# Substitutions in a minibinder against a DUF2267 domain-containing protein

The surface this binder covered on its target, a DUF2267 domain-containing protein, was mostly helical: a nonpolar patch of alanines, valines and a phenylalanine, bordered by acidic side chains and some arginine. The 94-residue minibinder lay across it mainly through helix 2, with help from helix 3.

Target sequence: MQYDDFIGEVQQRAQLDSREAALSVSRATLTTLSERIDPGQAENLAAQLPDELARFLEDVDDAERFGHGEFVDRVGDREEIDGADAADAAFHARVVVDVLEEAVTGDALEDVKTQLPTDKGYEDLFEVAESDGSPA

Starting binder sequence: SEDFKKLAKYAGRLFGLTKEQVVYAKVYLKFKLKNYMKAGLGKQAPDLLAQALMTYVVKHGKVSKEKVEATVKNMSKEQREELKRLIKIAVKNN

Here is the predicted structure of the unmutated complex.
């Protein structure tokens, strides 16, 4: 997925007023994700993204171990969206993760998902939409 | 979290949200309730959560305010009771 496609999908799905807002939301989410996951996992994701987004995942520091609530608080503090609260930040982060899942292939995001504890609320970050009753 | 999933799914049926918008609504509403409880607004939480749902549908679901109002006005008694029940359960268990 190219940079313009990624930002366009985030803007459309998150219903953001500008490309700049979509970039800010994406940066806030990817930066926070890089802090939560092991550097190797972040590097694997970054390798599949355009350079403009990959740089937000190129944090080589050791992972911090925080729950989904703290994840959302960090996104909210970083995204710079006027009038947005924690619920808006949670929604924005969920959208960015959806677009990220479509942008990367193979085990890269699945490895991230297996490392994020559901008892810390992380199922809210990447829970898949239910089907309309059609079997897989 | 199952309570919020049921609430968001039912609201999605009422207001014509996509499946992705339903997942997003669940997350949005869960954090709204969390904020109300932190602010000491527990007694107001069912009404505030209902308002937050309508805000989500207009703002993020891109359903016109007029269409949302018409949908609410035209809801059957059974639909109103089910929505109220799902809101109360979500607040009670979270």
């Amino acid at each position: 997925m190219q940079y313009d496609d990624f930002i366009g999908e985030v803007q459309q799905r998150a219903q953001l007023d500008s490309r700049e807002a979509a970039l800010s939301v994406s940066r806030a989410t990817l930066t926070t994700l890089s802090e939560r996951i092991d550097p190797g996992q972040a590097e694997n994701l970054a390798a599949q993204l355009p350079d403009e987004l990959a740089r937000f995942l190129e944090d080589v520091d050791d992972a911090e171990r925080f729950g989904h609530g703290e994840f959302v608080d960090r996104v909210g503090d970083r995204e710079e969206i006027d009038g947005a609260d924690a619920a808006d930040a949670a929604f924005h982060a969920r959208v960015v993760v959806d677009v990220l899942e479509e942008a990367v292939t193979g085990d890269a995001l699945e490895d991230v998902k297996t490392q994020l504890p559901t008892d810390k609320g992380y199922e809210d970050l990447f829970e898949v939409a239910e089907s309309d009753g059609s079997p897989a | 979290s199952e309570d919020f999933k049921k609430l968001a799914k039912y609201a999605g049926r009422l207001f014509g949200l996509t499946k992705e918008q339903v997942v997003y609504a669940k997350v949005y509403l869960k954090f709204k309730l969390k904020n109300y409880m932190k602010a000491g607004l527990g007694k107001q939480a069912p009404d505030l959560l209902a308002q937050a749902l309508m805000t989500y549908v207009v703002k993020h679901g891109k359903v016109s305010k007029e269409k949302v109002e018409a949908t609410v006005k035209n809801m059957s008694k059974e639909q109103r009771e089910e929505l109220k029940r799902l809101i109360k359960i979500a607040v009670k268990n979270n």

Every gain, loss and tie below, like every structure, was computed rather than measured. Each step was made on the running best, initially the starting binder, and all substitutions were in the binder.

1. K19L/F31L produced weaker predicted binding. In helix 2, binder K19 had only grazed target A129 and E130, whereas F31 had nestled among target H68, V72, A86, A87 and A90. Leucine may have underfilled that site, but the variant could not be placed reliably, and neither substitution was tested alone.

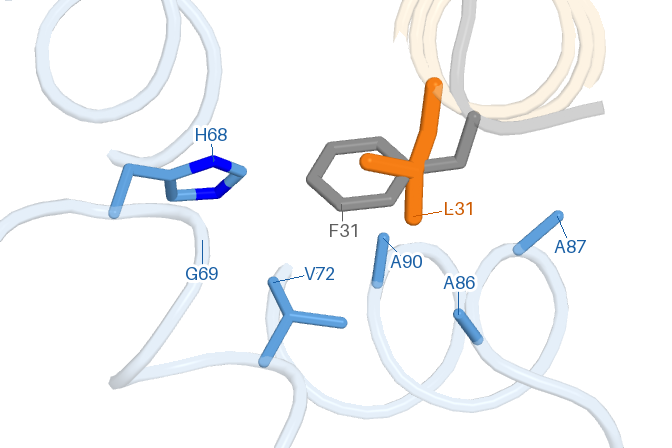
F31L, with the old side chain gray, the new one orange, and target H68, G69, V72, A86, A87 and A90 blue. Dashes in these pictures mark polar contacts in a single prediction; the text counts only contacts that most of the models share.

2. The V27W variant was compared with the running best, and its modelled binding was judged worse. Binder V27 had sat against target A90 and D124. No dependable pose emerged for tryptophan, whose large ring was probably too bulky where helix 2 ran close to the target.

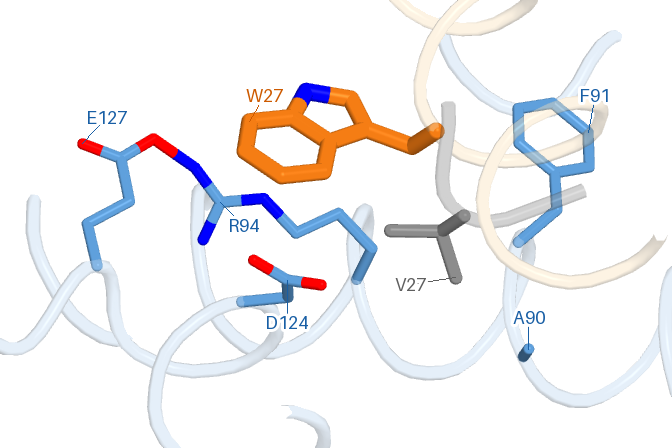
V27W beside target A90, F91, R94, D124 and E127.

3. The sequence containing Y24T was predicted to bind more loosely. Binder Y24, in helix 2, had lain against target F91, R94, V95 and D98 and hydrogen-bonded to D98. The variant's placement was uncertain, but a short threonine presumably could neither cover that surface nor reach the aspartate.

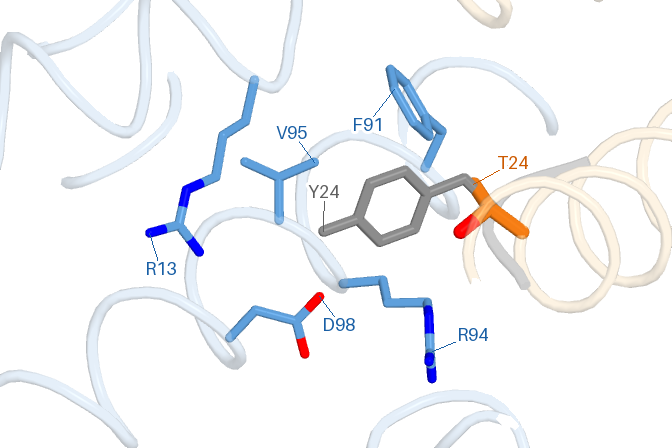
Y24T with target R13, F91, R94, V95 and D98.

4. K5D helped predicted binding and was carried forward. Binder K5, in helix 1, had formed a salt bridge with target E127, while aspartate made no lasting contact. Binder K26 also lost E127, but binder E20 and K30 gained salt bridges with target R13 and E123, respectively, and V27 met target R94. The benefit may have come from this resettling of helix 2.

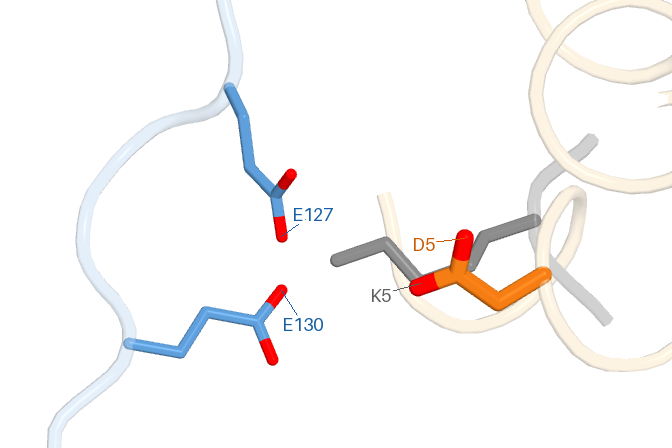
K5D near target E127 and E130.

5. The computed interaction benefited greatly from E20R/N35M, which became the running best. In helix 2, binder M35 rested on target A86, which asparagine had only brushed, and F31 gained target G69. R20 traded a salt bridge with target R13 for packing against it, despite their like charges. Added packing may have outweighed the repulsion, though the credit could not be divided between the substitutions.

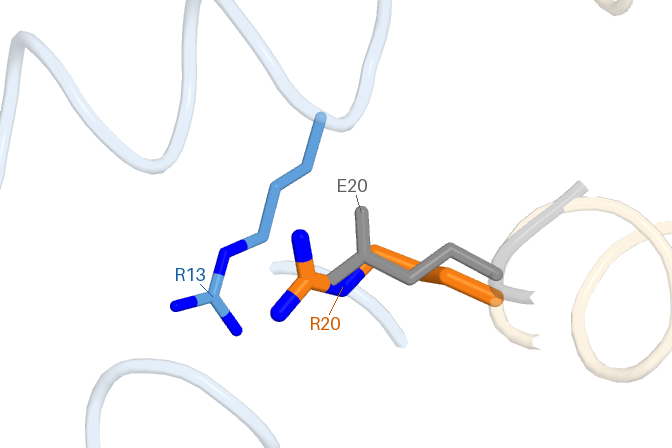
E20R next to target R13.

6. Y28E produced far weaker predicted binding. Binder Y28, in helix 2, had covered target A87 and D88. Glutamate touched target A87 and F91 but put a negative charge beside D88, a likely source of repulsion. Binder F31, M35 and H60 lost their respective contacts with target G69, A86 and D88, although R20 gained a salt bridge with target E102.

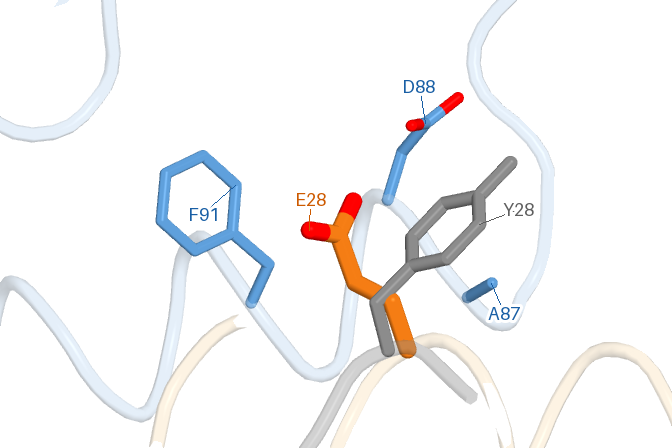
Y28E facing target A87, D88 and F91.

7. Set against the running best, Y24M was judged far worse in modelled binding. Methionine still touched target F91, R94 and V95, but the hydrogen bond to D98 disappeared, and binder F31 lost target G69. Nonpolar contact alone apparently could not replace a rigid ring tipped with a hydroxyl.

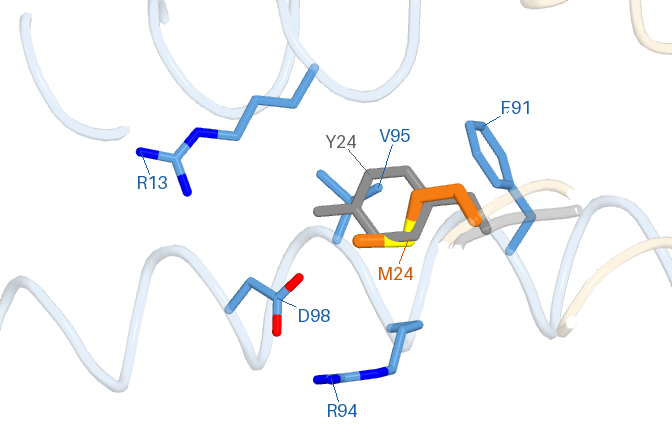
Y24M among target R13, F91, R94, V95 and D98.

8. The sequence containing M35I was predicted to bind about as tightly, so M35 stayed. Isoleucine kept target A86 and added D85, while binder V27, Y28 and F31 lost target R94, D88 and G69, respectively. Either nonpolar side chain seemed adequate here.

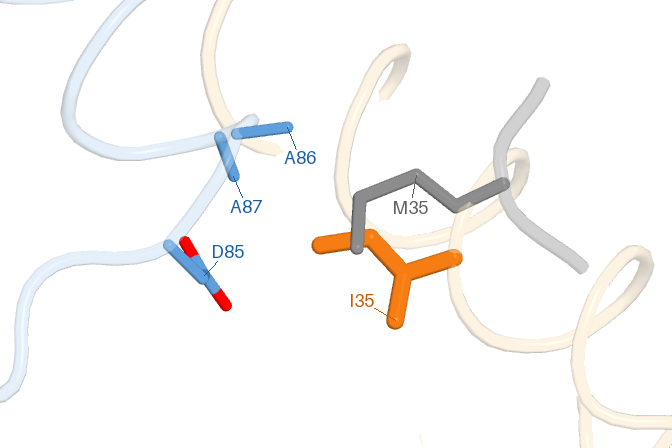
M35I alongside target D85, A86 and A87.

9. K32Y severely hindered predicted binding. Both side chains reached from helix 2 to target A87, but lysine's salt bridge with target D85 became a hydrogen bond from tyrosine, and binder F31 lost target G69. That loop aspartate appeared to need a positively charged partner.

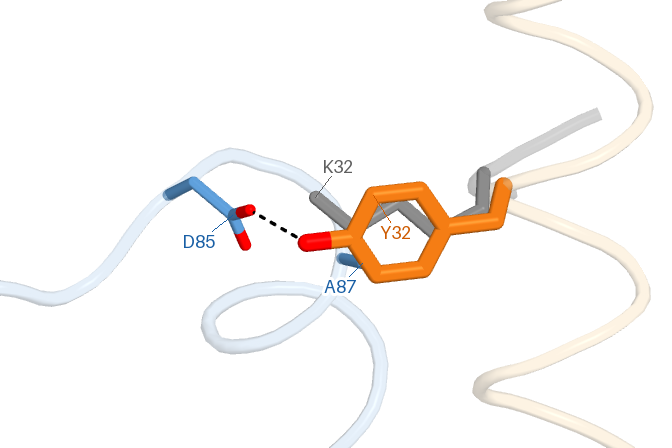
K32Y with target D85 and A87.

10. The computed interaction suffered badly with R20V. Binder R20 had leaned on target R13, whereas valine made no steady contact. Arginines can stack their flat guanidinium groups despite sharing a charge, so the lost reach may have cost more than removing the repulsion saved.

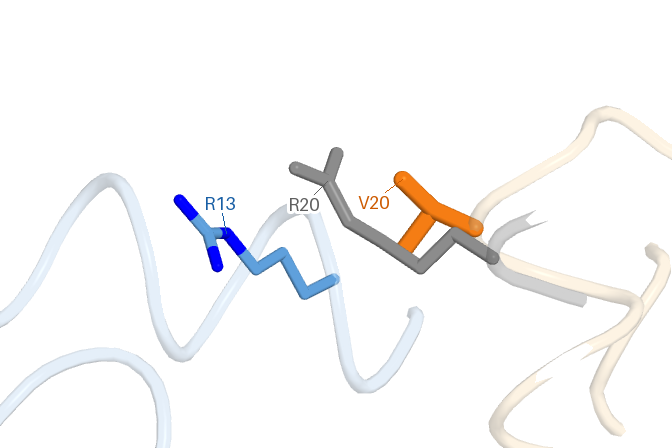
R20V near target R13.

11. K34P produced much weaker predicted binding. Binder K34 had only skimmed target H68 and D124, and proline held neither. Binder F31 lost target G69 and M35 lost target A86, although R20 paired with target E102. Proline lacks the backbone NH that helical hydrogen bonding needs and probably distorted helix 2.

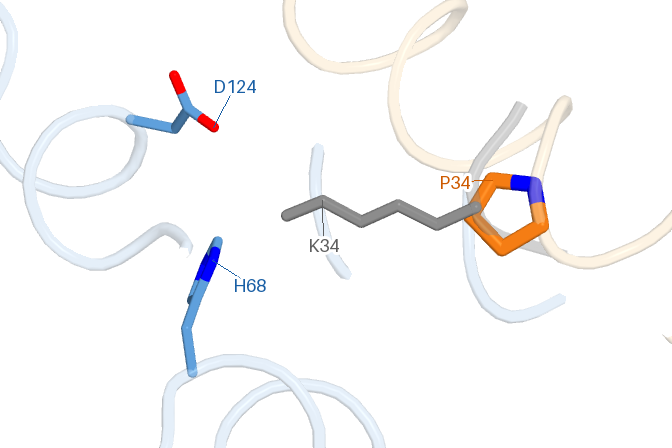
K34P beside target H68 and D124.

12. Compared with the running best, Y28K was judged worse in modelled binding. Lysine kept contact with target A87 and D88 and formed a salt bridge with D88. However, binder K59 and H60 lost their bonds to that aspartate, and F31 lost target G69. The new pair seemingly displaced existing ones while sacrificing the ring.

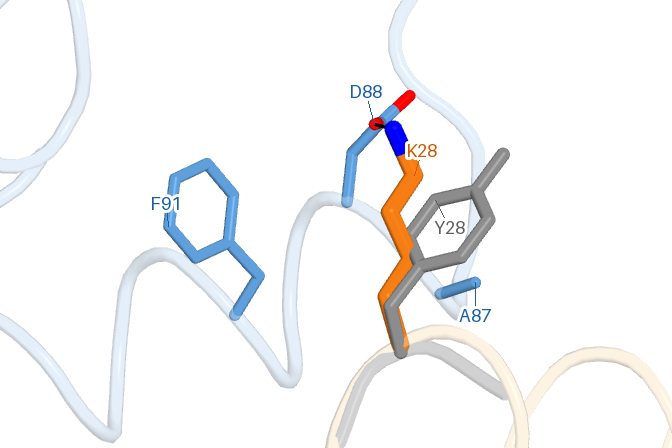
Y28K facing target A87, D88 and F91.

13. The sequence containing K34L was predicted to bind with roughly unchanged tightness and was not kept. Leucine gave up lysine's glancing contacts, while binder M35 gained target A87. This suggested that proline's penalty in step 11 came from the backbone rather than the lost charge.

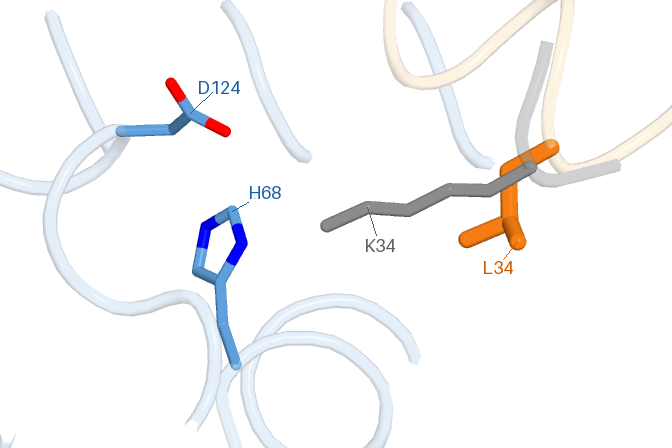
K34L beside target H68 and D124.

14. K59S was about neutral for predicted binding, so K59 stayed. In helix 3, the salt bridge with target D88 gave way to a faint touch on target Q15, and binder V27 and F31 lost target R94 and G69, respectively. The bridge appeared dispensable, as solvent-exposed ion pairs often are.

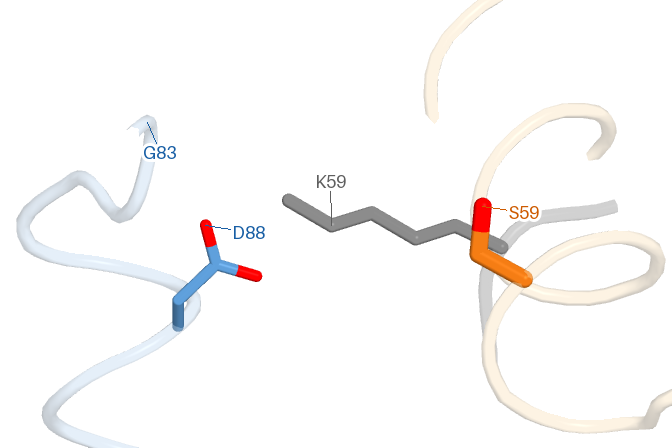
K59S with target G83 and D88.

15. The computed interaction benefited from G61A, which joined the running best. Neither residue made steady contact with the target, and the only new contact was between binder M35 and target A87. The contacts explained little, but alanine favors helices more than glycine does and may have steadied the end of helix 3.

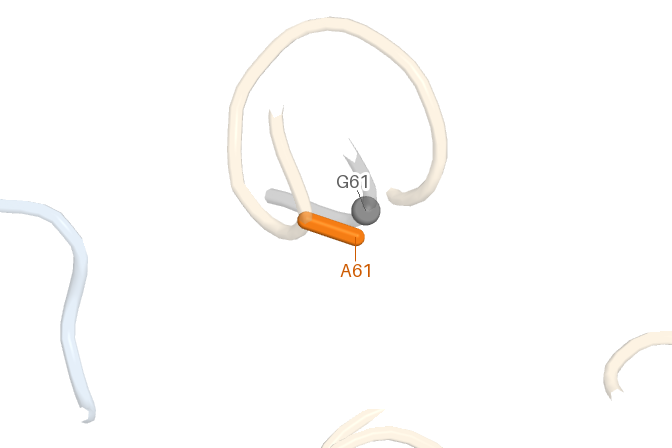
G61A, with no target residue close enough to be drawn.

16. R20M/Y28R produced far weaker predicted binding. Binder M20 met target A129 instead of R13, while R28 left target A87, touched F91 and formed a salt bridge with D88. The pose shifted: binder V27, K30 and M35 lost target R94, E123 and A87, respectively, V23 reached target A129, and target E127 paired with binder K26 but lay near the like-charged D5. Either substitution could have been responsible.

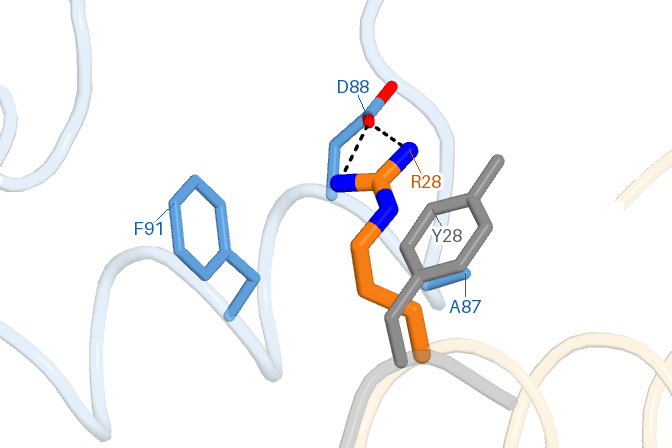
Y28R with target A87, D88 and F91.

17. The A50L/Y56W variant was judged about equivalent to the running best in modelled binding and was set aside. In helix 3, position 50 stayed clear of the target, while W56 settled on target F91, which tyrosine had scarcely reached. Binder K59 lost its bridge to target D88. The added contact brought no evident net gain.

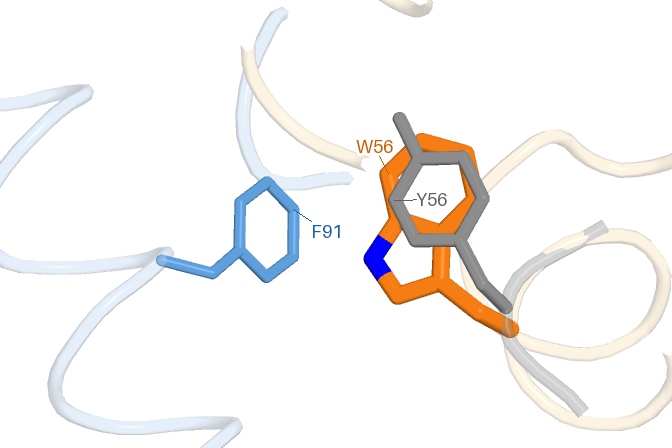
Y56W next to target F91.

18. The sequence containing Y24F/V27I was predicted to bind more loosely. Binder F24 kept the ring contacts but could not hydrogen-bond to target D98, and the larger I27 added target H68 and D124. Among other changes, binder R20 paired with target D98, K30 lost target E123, and D5 approached the like-charged target E127. The missing hydroxyl, crowding at position 27, or both may have been to blame.

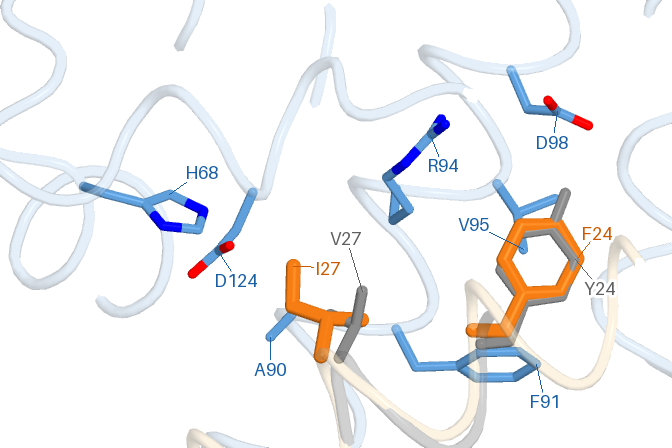
Y24F/V27I among target H68, A90, F91, R94, V95, D98 and D124.

19. The computed interaction suffered greatly with V27A/Y28I. Binder V27 had rested on target A90 and R94, and Y28 on target A87 and D88. The variant had no trustworthy pose. Shrinking both neighbors plausibly hollowed out the middle of the interface, though their separate effects were unknown.

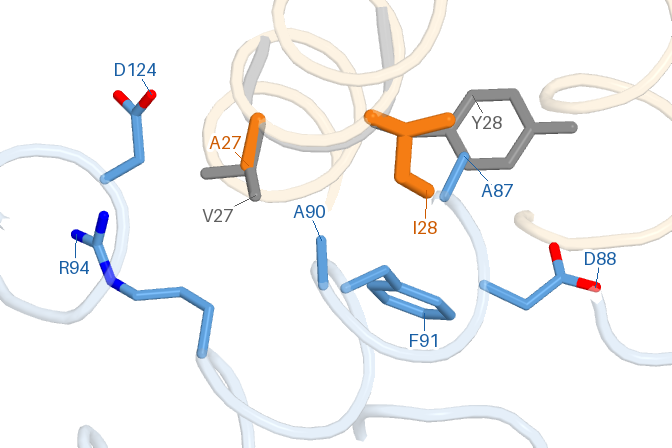
V27A/Y28I laid onto the earlier design's pose, with target A87, D88, A90, F91, R94 and D124.

The overall best was the design from step 15, carrying K5D/E20R/N35M/G61A. Its interface was modelled with confidence, and its predicted binding was far better than that of the start.

Final binder sequence: SEDFDKLAKYAGRLFGLTKRQVVYAKVYLKFKLKMYMKAGLGKQAPDLLAQALMTYVVKHAKVSKEKVEATVKNMSKEQREELKRLIKIAVKNN

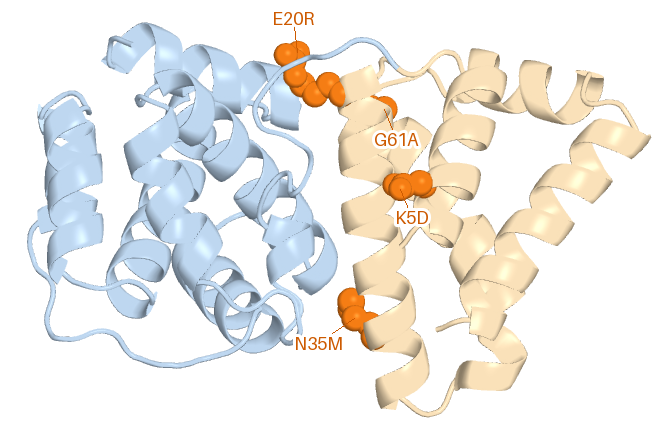
The final complex, with the target pale blue, the binder pale orange, and side chains that differ from the start as orange spheres.

The predictions favored an interface carried by binder helix 2. They preferred tyrosine at 24, covering target F91, R94 and V95 and bonding to D98; a compact valine at 27 against target A90; tyrosine at 28 over target A87 and D88; and phenylalanine at 31 in the alanine-rich site by target H68, though that position was only changed in a pair. Around this core, the favored design had a long arginine at 20 against target R13, lysine at 32 for target D85, and methionine at 35 on target A86, where isoleucine did about as well. Binder K30 paired with target E123 and D124 but was never varied. Away from direct contact, aspartate at 5 and alanine at 61 were preferred.

The predictions disfavored proline in helix 2, tryptophan at 27, a short valine at 20, tyrosine in place of the charge at 32, and every variant that replaced Y24 or Y28, even those that gained a salt bridge with target D88.